# Designing a minibinder against a phosphomevalonate dehydratase small subunit-like domain

The surface to be covered is a mostly helical, largely nonpolar patch with a few polar groups and a stretch of strand beside it. It belongs to a bacterial phosphomevalonate dehydratase small subunit-like domain-containing protein.

Target: MTAPQAAETFACHKISGGAASGEVLFSQDDICFYLCDPETGQVIEDGHCLHGVSVSGKILVFPSGKGSSVVQTDGLYQLAMRGNAPKAVVVQHPDTVLVATCIILDVPMVDRVEAAFYEQVKTGDTVQVDASSGVIQLIGRA

Starting binder, 68 residues: DEEFDKEFYEIVKKRGIESDSELAKELYEIFSFLLERMINYEKIKDIEELEINKNLLSKLEQVYEYFV

Here is the predicted structure of the unmutated complex.
């Protein structure tokens, strides 16, 4: 292959199967989906690093979920019903509530992504997350 | 519903999760909440309600794979 720049790939661990491509959105803060506006996907949590930014259709990358089982689950469900859920979830520290909710709602979810992913991929880049195969592929840079 | 609950805990038990564990309680809370939301929000006929139950129970198998 003689392309000027080959697509980069990063190994990861499947939690919820499926594949999705989309724009990466990094969050430094934990995510509670109940504190997103289900009509827009915008984070409405005061003081959140993504406040006012929509998670809708994004490859959402964040440290951990938060919130009670009912709150977190309902939050993601309301987003999904309105077509404003993230396309995939990439976490550093999965928890029971987030894992179960993503599996039930068919949101692809991975963890244990290679450190190079966090070093080389930025918000705005386009990736494909193939949770079933355990691979994230960098498709385009912003 | 009592039939959903019975099948839920049979799966949990079969997959090696203690039925009175914090994990089983948390999973039940999540699954039962979503069942109720899906039924009430979708205004689903009885046949569709049964389909939702079956789908959720199959998802429990996938959740078990992650935790065990």
């Amino acid at each position: 292959m003689t392309a000027p720049q080959a697509a980069e790939t990063f190994a990861c661990h499947k939690i919820s199967g499926g594949a999705a491509s989309g724009e990466v959105l990094f969050s430094q803060d934990d995510i509670c989906f109940y504190l997103c506006d289900p009509e827009t996907g915008q984070v409405i949590e005061d003081g959140h690093c993504l406040h006012g930014v929509s998670v809708s259709g994004k490859i959402l990358v964040f440290p951990s979920g938060k919130g009670s089982s009912v709150v977190q689950t309902d939050g993601l469900y309301q987003l999904a019903m309105r077509g404003n859920a993230p396309k995939a979830v990439v976490v550093q520290h999965p928890d029971t509530v987030l894992v179960a909710t993503c599996i039930i709602l068919d949101v692809p979810m991975v963890d244990r992504v290679e450190a190079a992913f966090y070093e080389q991929v930025k918000t705005g880049d386009t990736v494909q997350v193939d949770a079933s195969s355990g691979v994230i592929q960098l498709i385009g840079r912003a | 519903d009592e039939e959903f609950d019975k099948e839920f805990y049979e799966i949990v038990k079969k997959r090696g999760i203690e039925s009175d564990s914090e994990l089983a309680k948390e999973l039940y809370e999540i699954f039962s909440f979503l069942l109720e939301r899906m039924i009430n929000y979708e205004k689903i006929k009885d046949i569709e309600e049964l389909e939702i139950n079956k789908n959720l129970l199959s998802k429990l198998e996938q959740v078990y794979e992650y935790f065990v």

Binder helix 2 runs across target S69, V70, T73, D74, Y77 and M81. Helices 2 and 3 share the stretch from target T96 to I104, and helix 3 also reaches target H13, I15 and D106. Every structure and binding effect here is computed, not measured.

Each mutant is compared with the parent sequence, the best design up to that point. Target residues are labelled as such; all others belong to the binder.

## 1. L23W, E26R, M38F, Q62N

The predicted effect is strongly negative, and no reliable binding pose emerges. In the parent, L23 grazes target T96, E26 lies against target T96 and V97, M38 meets target Y77, and Q62 meets target I103. Larger side chains near target T96 might cause crowding, but no mutation is tested alone.

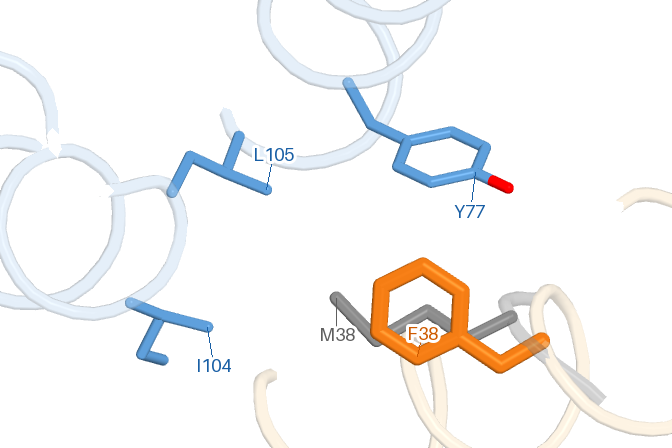
M38F near target Y77, I104 and L105, with the old side chain gray, the new one orange and target residues blue. Dashes in these pictures mark polar contacts in a single prediction; the description keeps to bonds found in a majority of the models.

## 2. F31M, K59I, F67L

This mutant has a large negative predicted effect and no dependable pose. Isoleucine cannot reproduce the salt bridge from K59 to target D106. The other mutations remove aromatic rings from target I104 (position 31) and target T96 and V99 (position 67), so charge and shape may both matter.

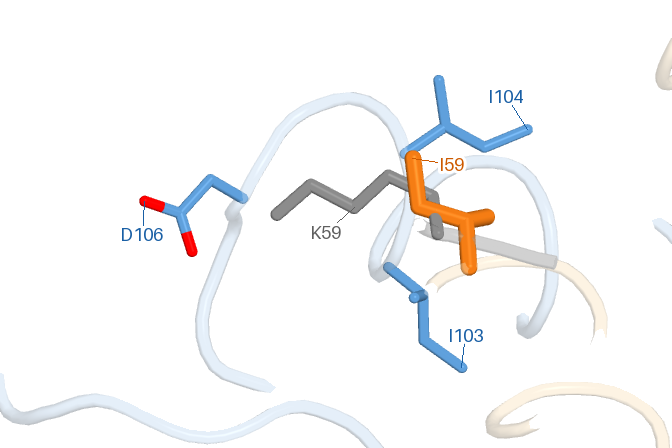
K59I beside target I103, I104 and D106.

## 3. E26L, F31Y, L34I, L56S

The predicted effect is sharply negative, leaving the placement uncertain. L34 normally lies among target T73, Y77 and I104, where isoleucine's earlier branch may fit differently. F31Y and L56S add hydroxyls near the nonpolar target I104, while E26L removes a charge beside target T96.

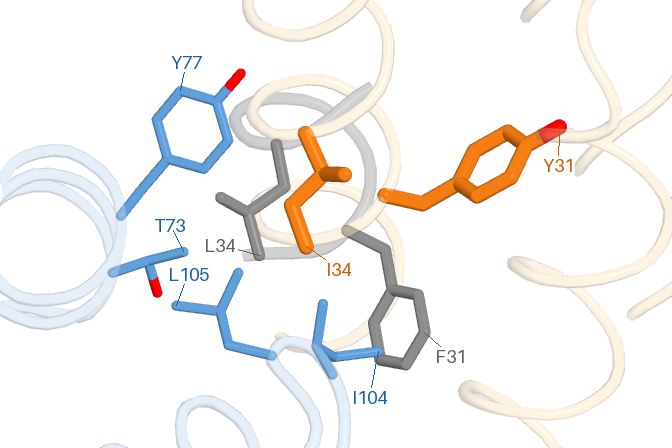
L34I and F31Y with target T73, Y77, I104 and L105.

## 4. E26T, I30M, V63P

These mutations produce a large negative predicted effect, without a trustworthy complex. The parent's I30 and V63 both rest on target A100. Proline lacks the backbone NH that a helix needs, making V63P a plausible cause, although the changes at 26 and 30 may contribute.

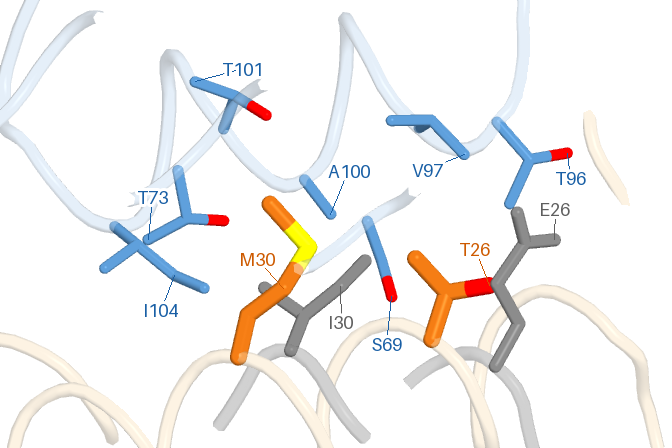
I30M and E26T near target S69, T96, V97 and A100.

## 5. E29D, E42K, K59I

The predicted effect is heavily negative, and the pose is unresolved. E29D shortens a side chain hydrogen-bonded to target S69, and E42 has no lasting target contact. K59I again removes the partner of target D106, which strengthens the suspicion that this charge matters without proving it.

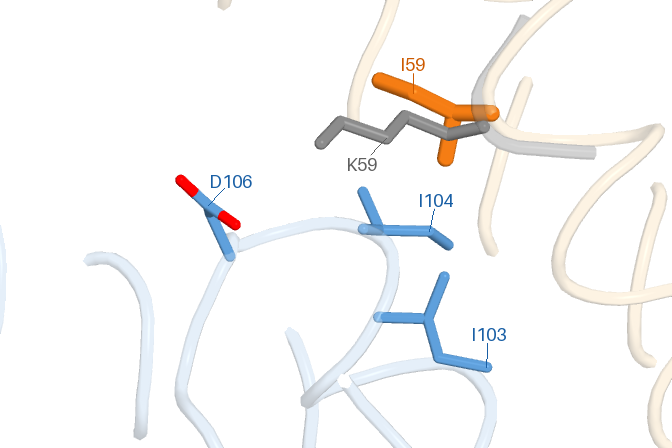
K59I with target I103, I104 and D106.

## 6. I30V, R37K, M38F, V63T

The predicted effect is positive, and all four mutations enter the parent sequence. F38 keeps methionine's contact with target Y77 and extends to target I104 and L105. The smaller V30 leaves target S69 but stays on target V97 and A100. T63 retains target A100 and I103, while K37 keeps target Y77 but loses arginine's salt bridge to target D74.

Elsewhere, L23, F33 and L56 settle against target T96, T73 and I104, respectively, and E26 leaves target V97. Broader nonpolar packing probably outweighs the losses, though the credit belongs to the set. M38F also appeared in mutant 1, so a mutation can share in a negative result without causing it.

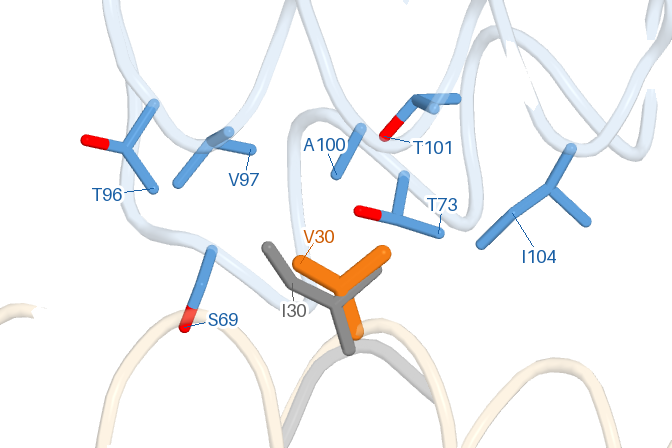
I30V among target S69, T73, V97 and A100.

## 7. E29D, F31Y, Y41F

Here the predicted effect is neutral, so the parent stays. D29 still hydrogen-bonds to target S69, and Y31 still covers target I104. F41 leaves target M81 and only brushes target Y77, while L34 gains target L105. The tolerance of E29D points further toward K59I in mutant 5, although the parent has since changed.

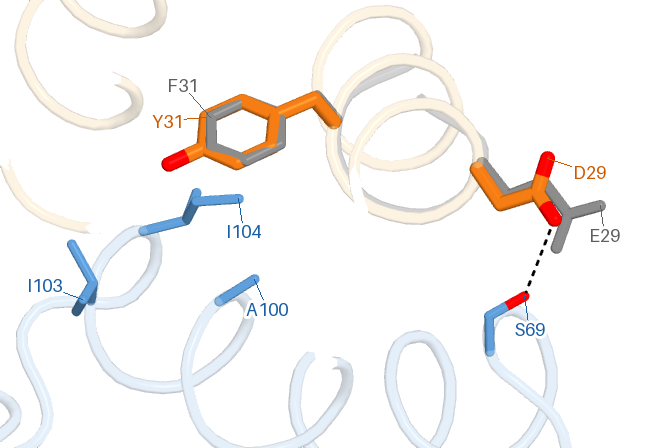
F31Y and E29D near target S69 and I104.

## 8. L34I, K37E, Y41R, Y66F

This combination has a negative predicted effect. I34, E37 and F66 keep the neighbors of the residues they replace, but R41 only skims target Y77 and M81. V30 gains target T73, whereas the unchanged F38 loses target I104 and L105. The altered shape at 34 may disturb packing one helical turn away.

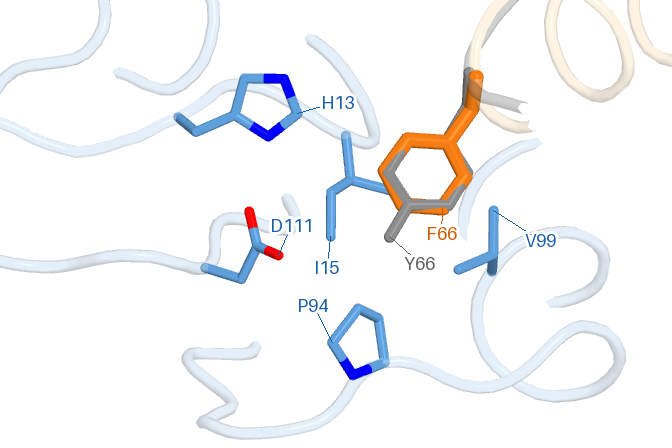
Y66F with target H13, I15, P94 and V99.

## 9. V30A, F31L, K37M, F67V

The predicted effect is strongly negative, with no credible pose. Side chains shrink at 30, 31 and 67, which cover target V97 and A100, target I104, and target T96 and V99, respectively. Together they may leave the nonpolar patch underfilled. K37M also removes a charge beside target Y77.

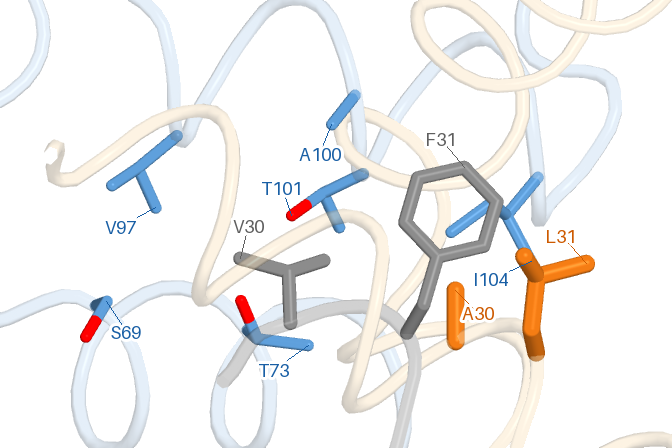
V30A and F31L, overlaid on the earlier design's pose, near target V97, A100 and I104.

## 10. E18K, E26Q, N53I

A positive predicted effect makes this mutant the new parent sequence. Glutamate at 26 simply rested on target T96; glutamine hydrogen-bonds to it and also reaches target V97. A neutral amide, able to donate and accept hydrogen bonds, plausibly suits this uncharged spot. Y41 loses target M81. Positions 18 and 53 make no persistent target contact, but indirect contributions remain possible.

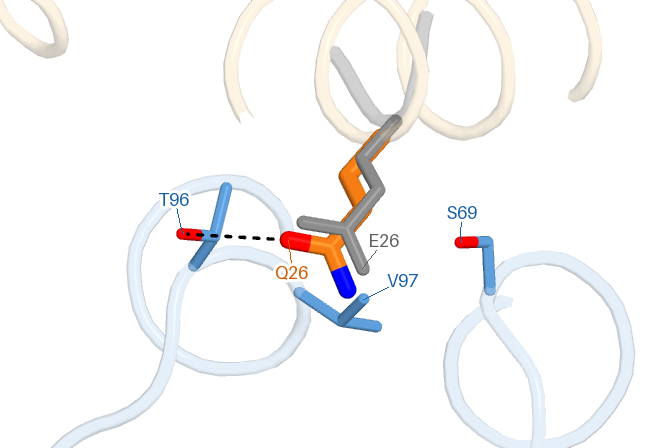
E26Q beside target S69, T96 and V97.

## 11. V30I, F31Y, Y41S, Y66V

The predicted effect is negligible, and the parent is kept. I30 regains target S69, Y31 stays on target I104, and S41 remains marginal. V66 keeps target I15 and V99 but gives up target H13 and P94. K59 gains a backbone hydrogen bond to target I104, while Q26 loses its hydrogen bond and L23 and T63 lose some packing. The changes may offset one another.

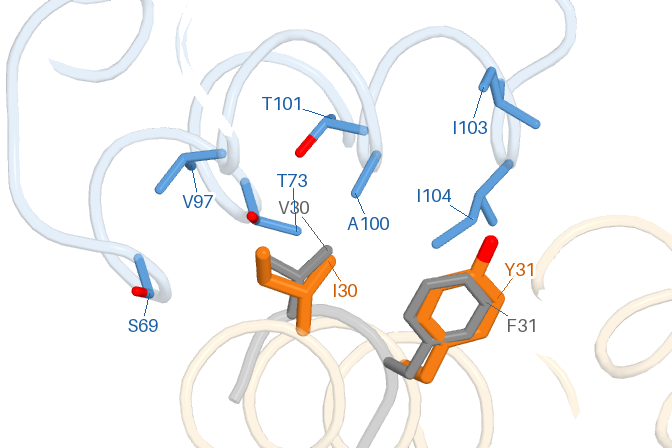
V30I and F31Y near target S69, V97, A100 and I104.

## 12. E29H, F31Y, L56E

For this mutant the predicted effect is severely negative, and no convincing pose forms. F31Y has been tolerated twice, so suspicion falls on its companions. L56E puts a carboxylate where leucine covered target I104, and histidine may not reproduce the hydrogen bond from E29 to target S69.

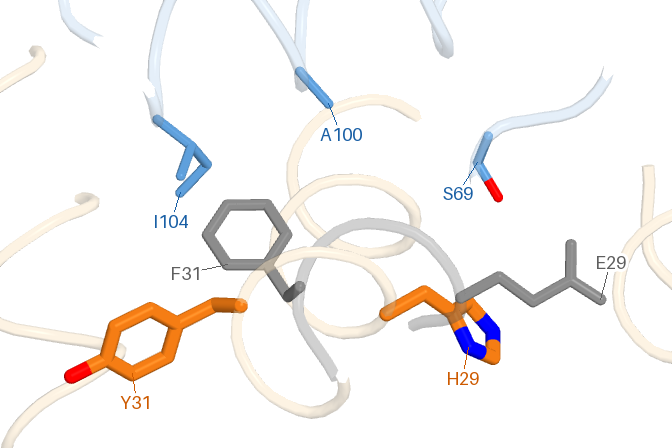
F31Y and E29H with target S69, A100 and I104.

## 13. V30A, K37R, L56A, K59W

The predicted effect is negative by a wide margin, with the binder's position undetermined. The alanines offer less surface to target V97, A100 and I104. Tryptophan replaces a lysine that bonds to both the backbone of target I103 and the carboxylate of target D106. Restoring the original R37 evidently does not compensate.

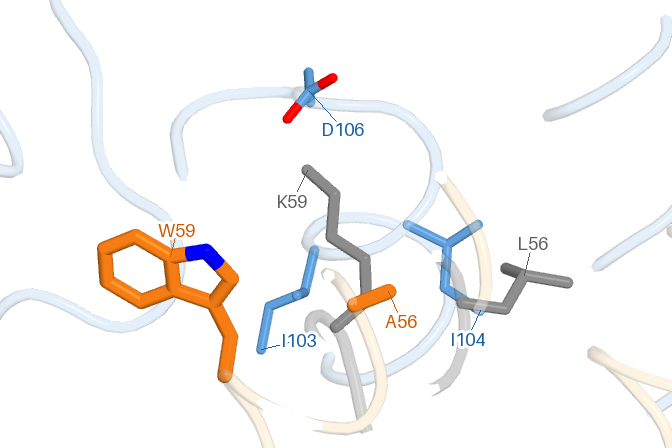
K59W and L56A, overlaid on the earlier design's pose, beside target I103, I104 and D106.

## 14. Y41R, I44A, N55M

The predicted effect is positive, and the parent sequence takes on all three mutations. Where Y41 only grazed target Y77, R41 lies against target M81, perhaps using its long hydrocarbon stem. Positions 44 and 55 have no stable target contact, though alanine and methionine both favor helices. Y41R also appeared in mutant 8, so its value may depend on context.

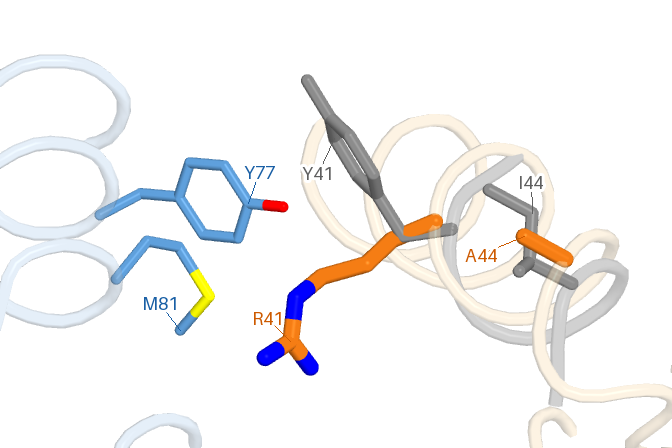
Y41R and I44A with target Y77 and M81.

## 15. E2H, E7Q, L23M, K37E

The predicted effect is essentially nil, leaving the parent unchanged. Positions 2 and 7 lie outside the interface. M23 touches target T96 more lightly than leucine, and Q26 loses its hydrogen bond there, while Y66 gains one to target D111. E37 keeps target Y77 despite the charge reversal, suggesting that this contact relies on the side chain's stem.

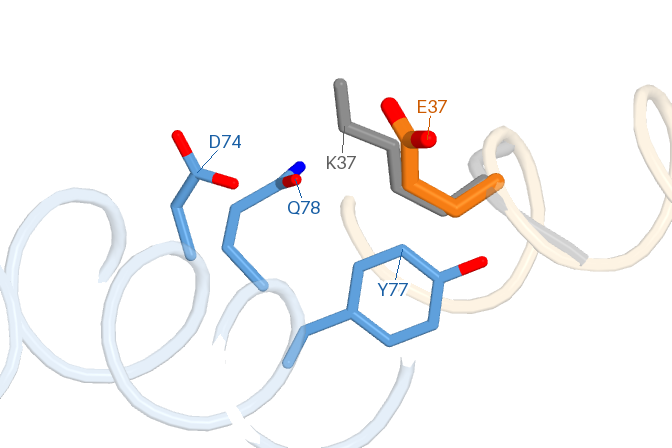
K37E near target D74, Y77 and Q78.

## 16. L34Y, L56V, F67H

A large negative predicted effect follows, and the complex is no longer well defined. Tyrosine adds bulk and a hydroxyl among target T73, Y77 and I104. Valine shortens the reach toward target I104, and histidine brings polarity to target T96 and V99. Any of these could impair packing.

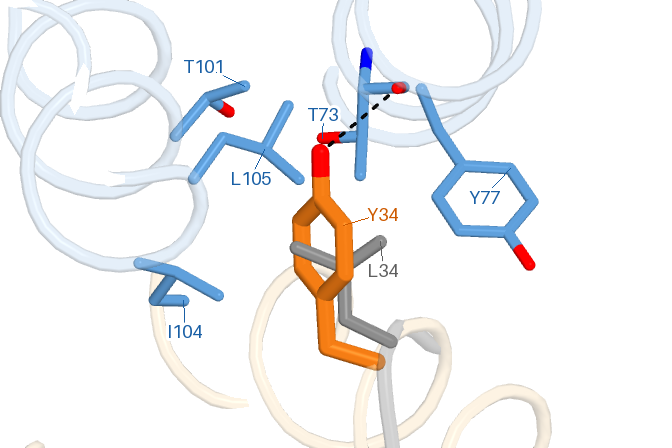
L34Y among target T73, Y77, T101, I104 and L105.

## 17. I11T, V12L, L23M, K43N

The predicted effect is neutral, and none of these is retained. Only position 23 contacts the target, and methionine again just brushes target T96. Q26 loses its hydrogen bond and T63 leaves target I103, suggesting that neither contact is essential.

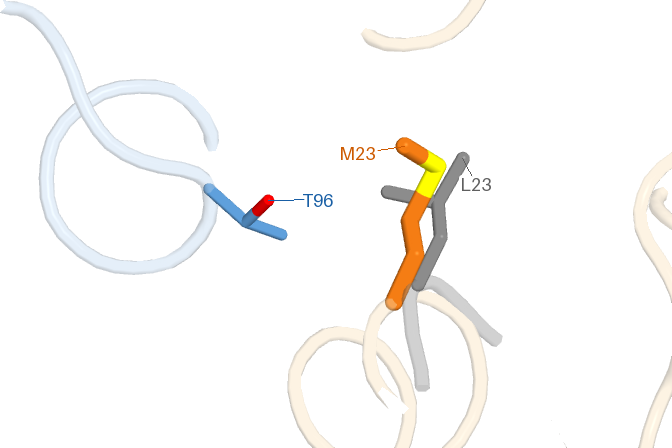
L23M next to target T96.

## 18. E29L, L34F, K59R

These mutations have a negative predicted effect. L29 still touches target S69 but cannot hydrogen-bond to it. F34 adds target T101 and L105, and R59 keeps the salt bridge while adding a backbone hydrogen bond to target I104. F33 gains target Y77, but F38 loses it, and T63 leaves target I103. The lost bond or crowding by F34 may outweigh the new contacts.

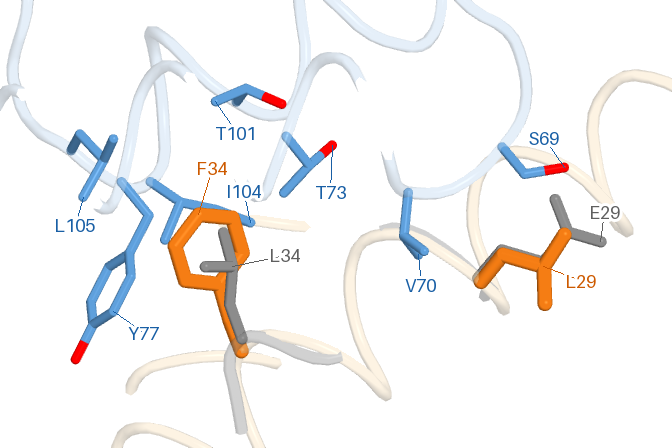
L34F and E29L near target S69, T73, Y77, T101, I104 and L105.

## 19. L56M, Y66R, F67I

The predicted effect is close to zero, so the parent stands. M56 preserves the contact with target I104, and I67 those with target T96 and V99. R66 keeps target I15 but trades tyrosine's other contacts for a backbone hydrogen bond to target K14, close to that residue's like charge. L34 gains target L105, while Q26 loses its hydrogen bond and T63 leaves target I103.

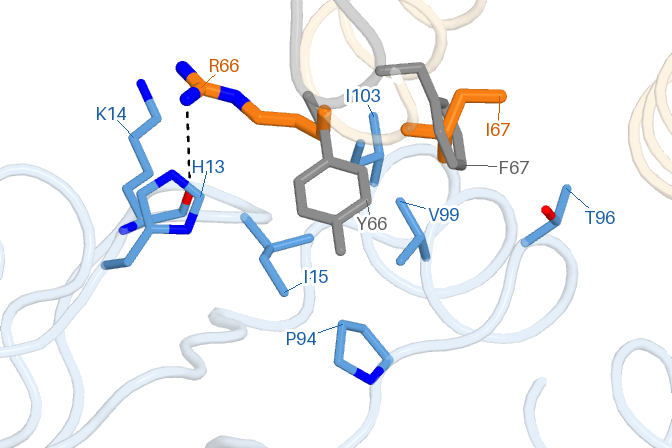
Y66R and F67I near target H13, K14, I15, T96 and V99.

## The resulting design

The best design is mutant 14, which accumulates the mutations of mutants 6, 10 and 14. Its interface is confidently modelled, and its predicted binding is much better than that of the starting binder.

Final sequence: DEEFDKEFYEIVKKRGIKSDSELAKQLYEVFSFLLEKFINREKAKDIEELEIIKMLLSKLEQTYEYFV

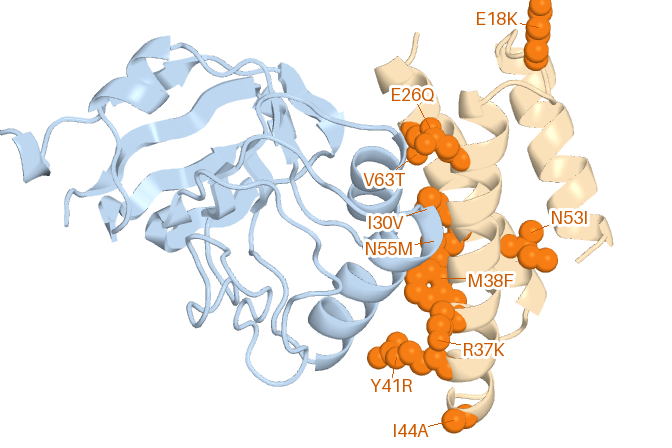
The final complex, with the target pale blue, the binder pale orange and side chains that differ from the start as orange spheres.

## What this target wants

The predictions favor a fitted nonpolar core over target Y77 and the stretch from target T96 to L105. That means valine or isoleucine at 30, an aromatic ring at 31, leucine at 34, phenylalanine at 38, leucine or methionine at 56, and phenylalanine or isoleucine at 67. F33 covers target V70 and T73, and a small branched residue at 63 fits against target A100.

Around this core, the predictions favor lysine at 59 for target D106, an acidic residue at 29 for target S69, glutamine at 26 for target T96, and arginine at 41 against target M81. Positions 37 and 66 accept varied chemistry.

The changes to avoid are uncharged residues at 59, alanine at 30, short or polar residues at 56, replacements for L34, and proline within helix 3. Each was tested alongside other mutations, so these rules are inferences from combined predicted effects.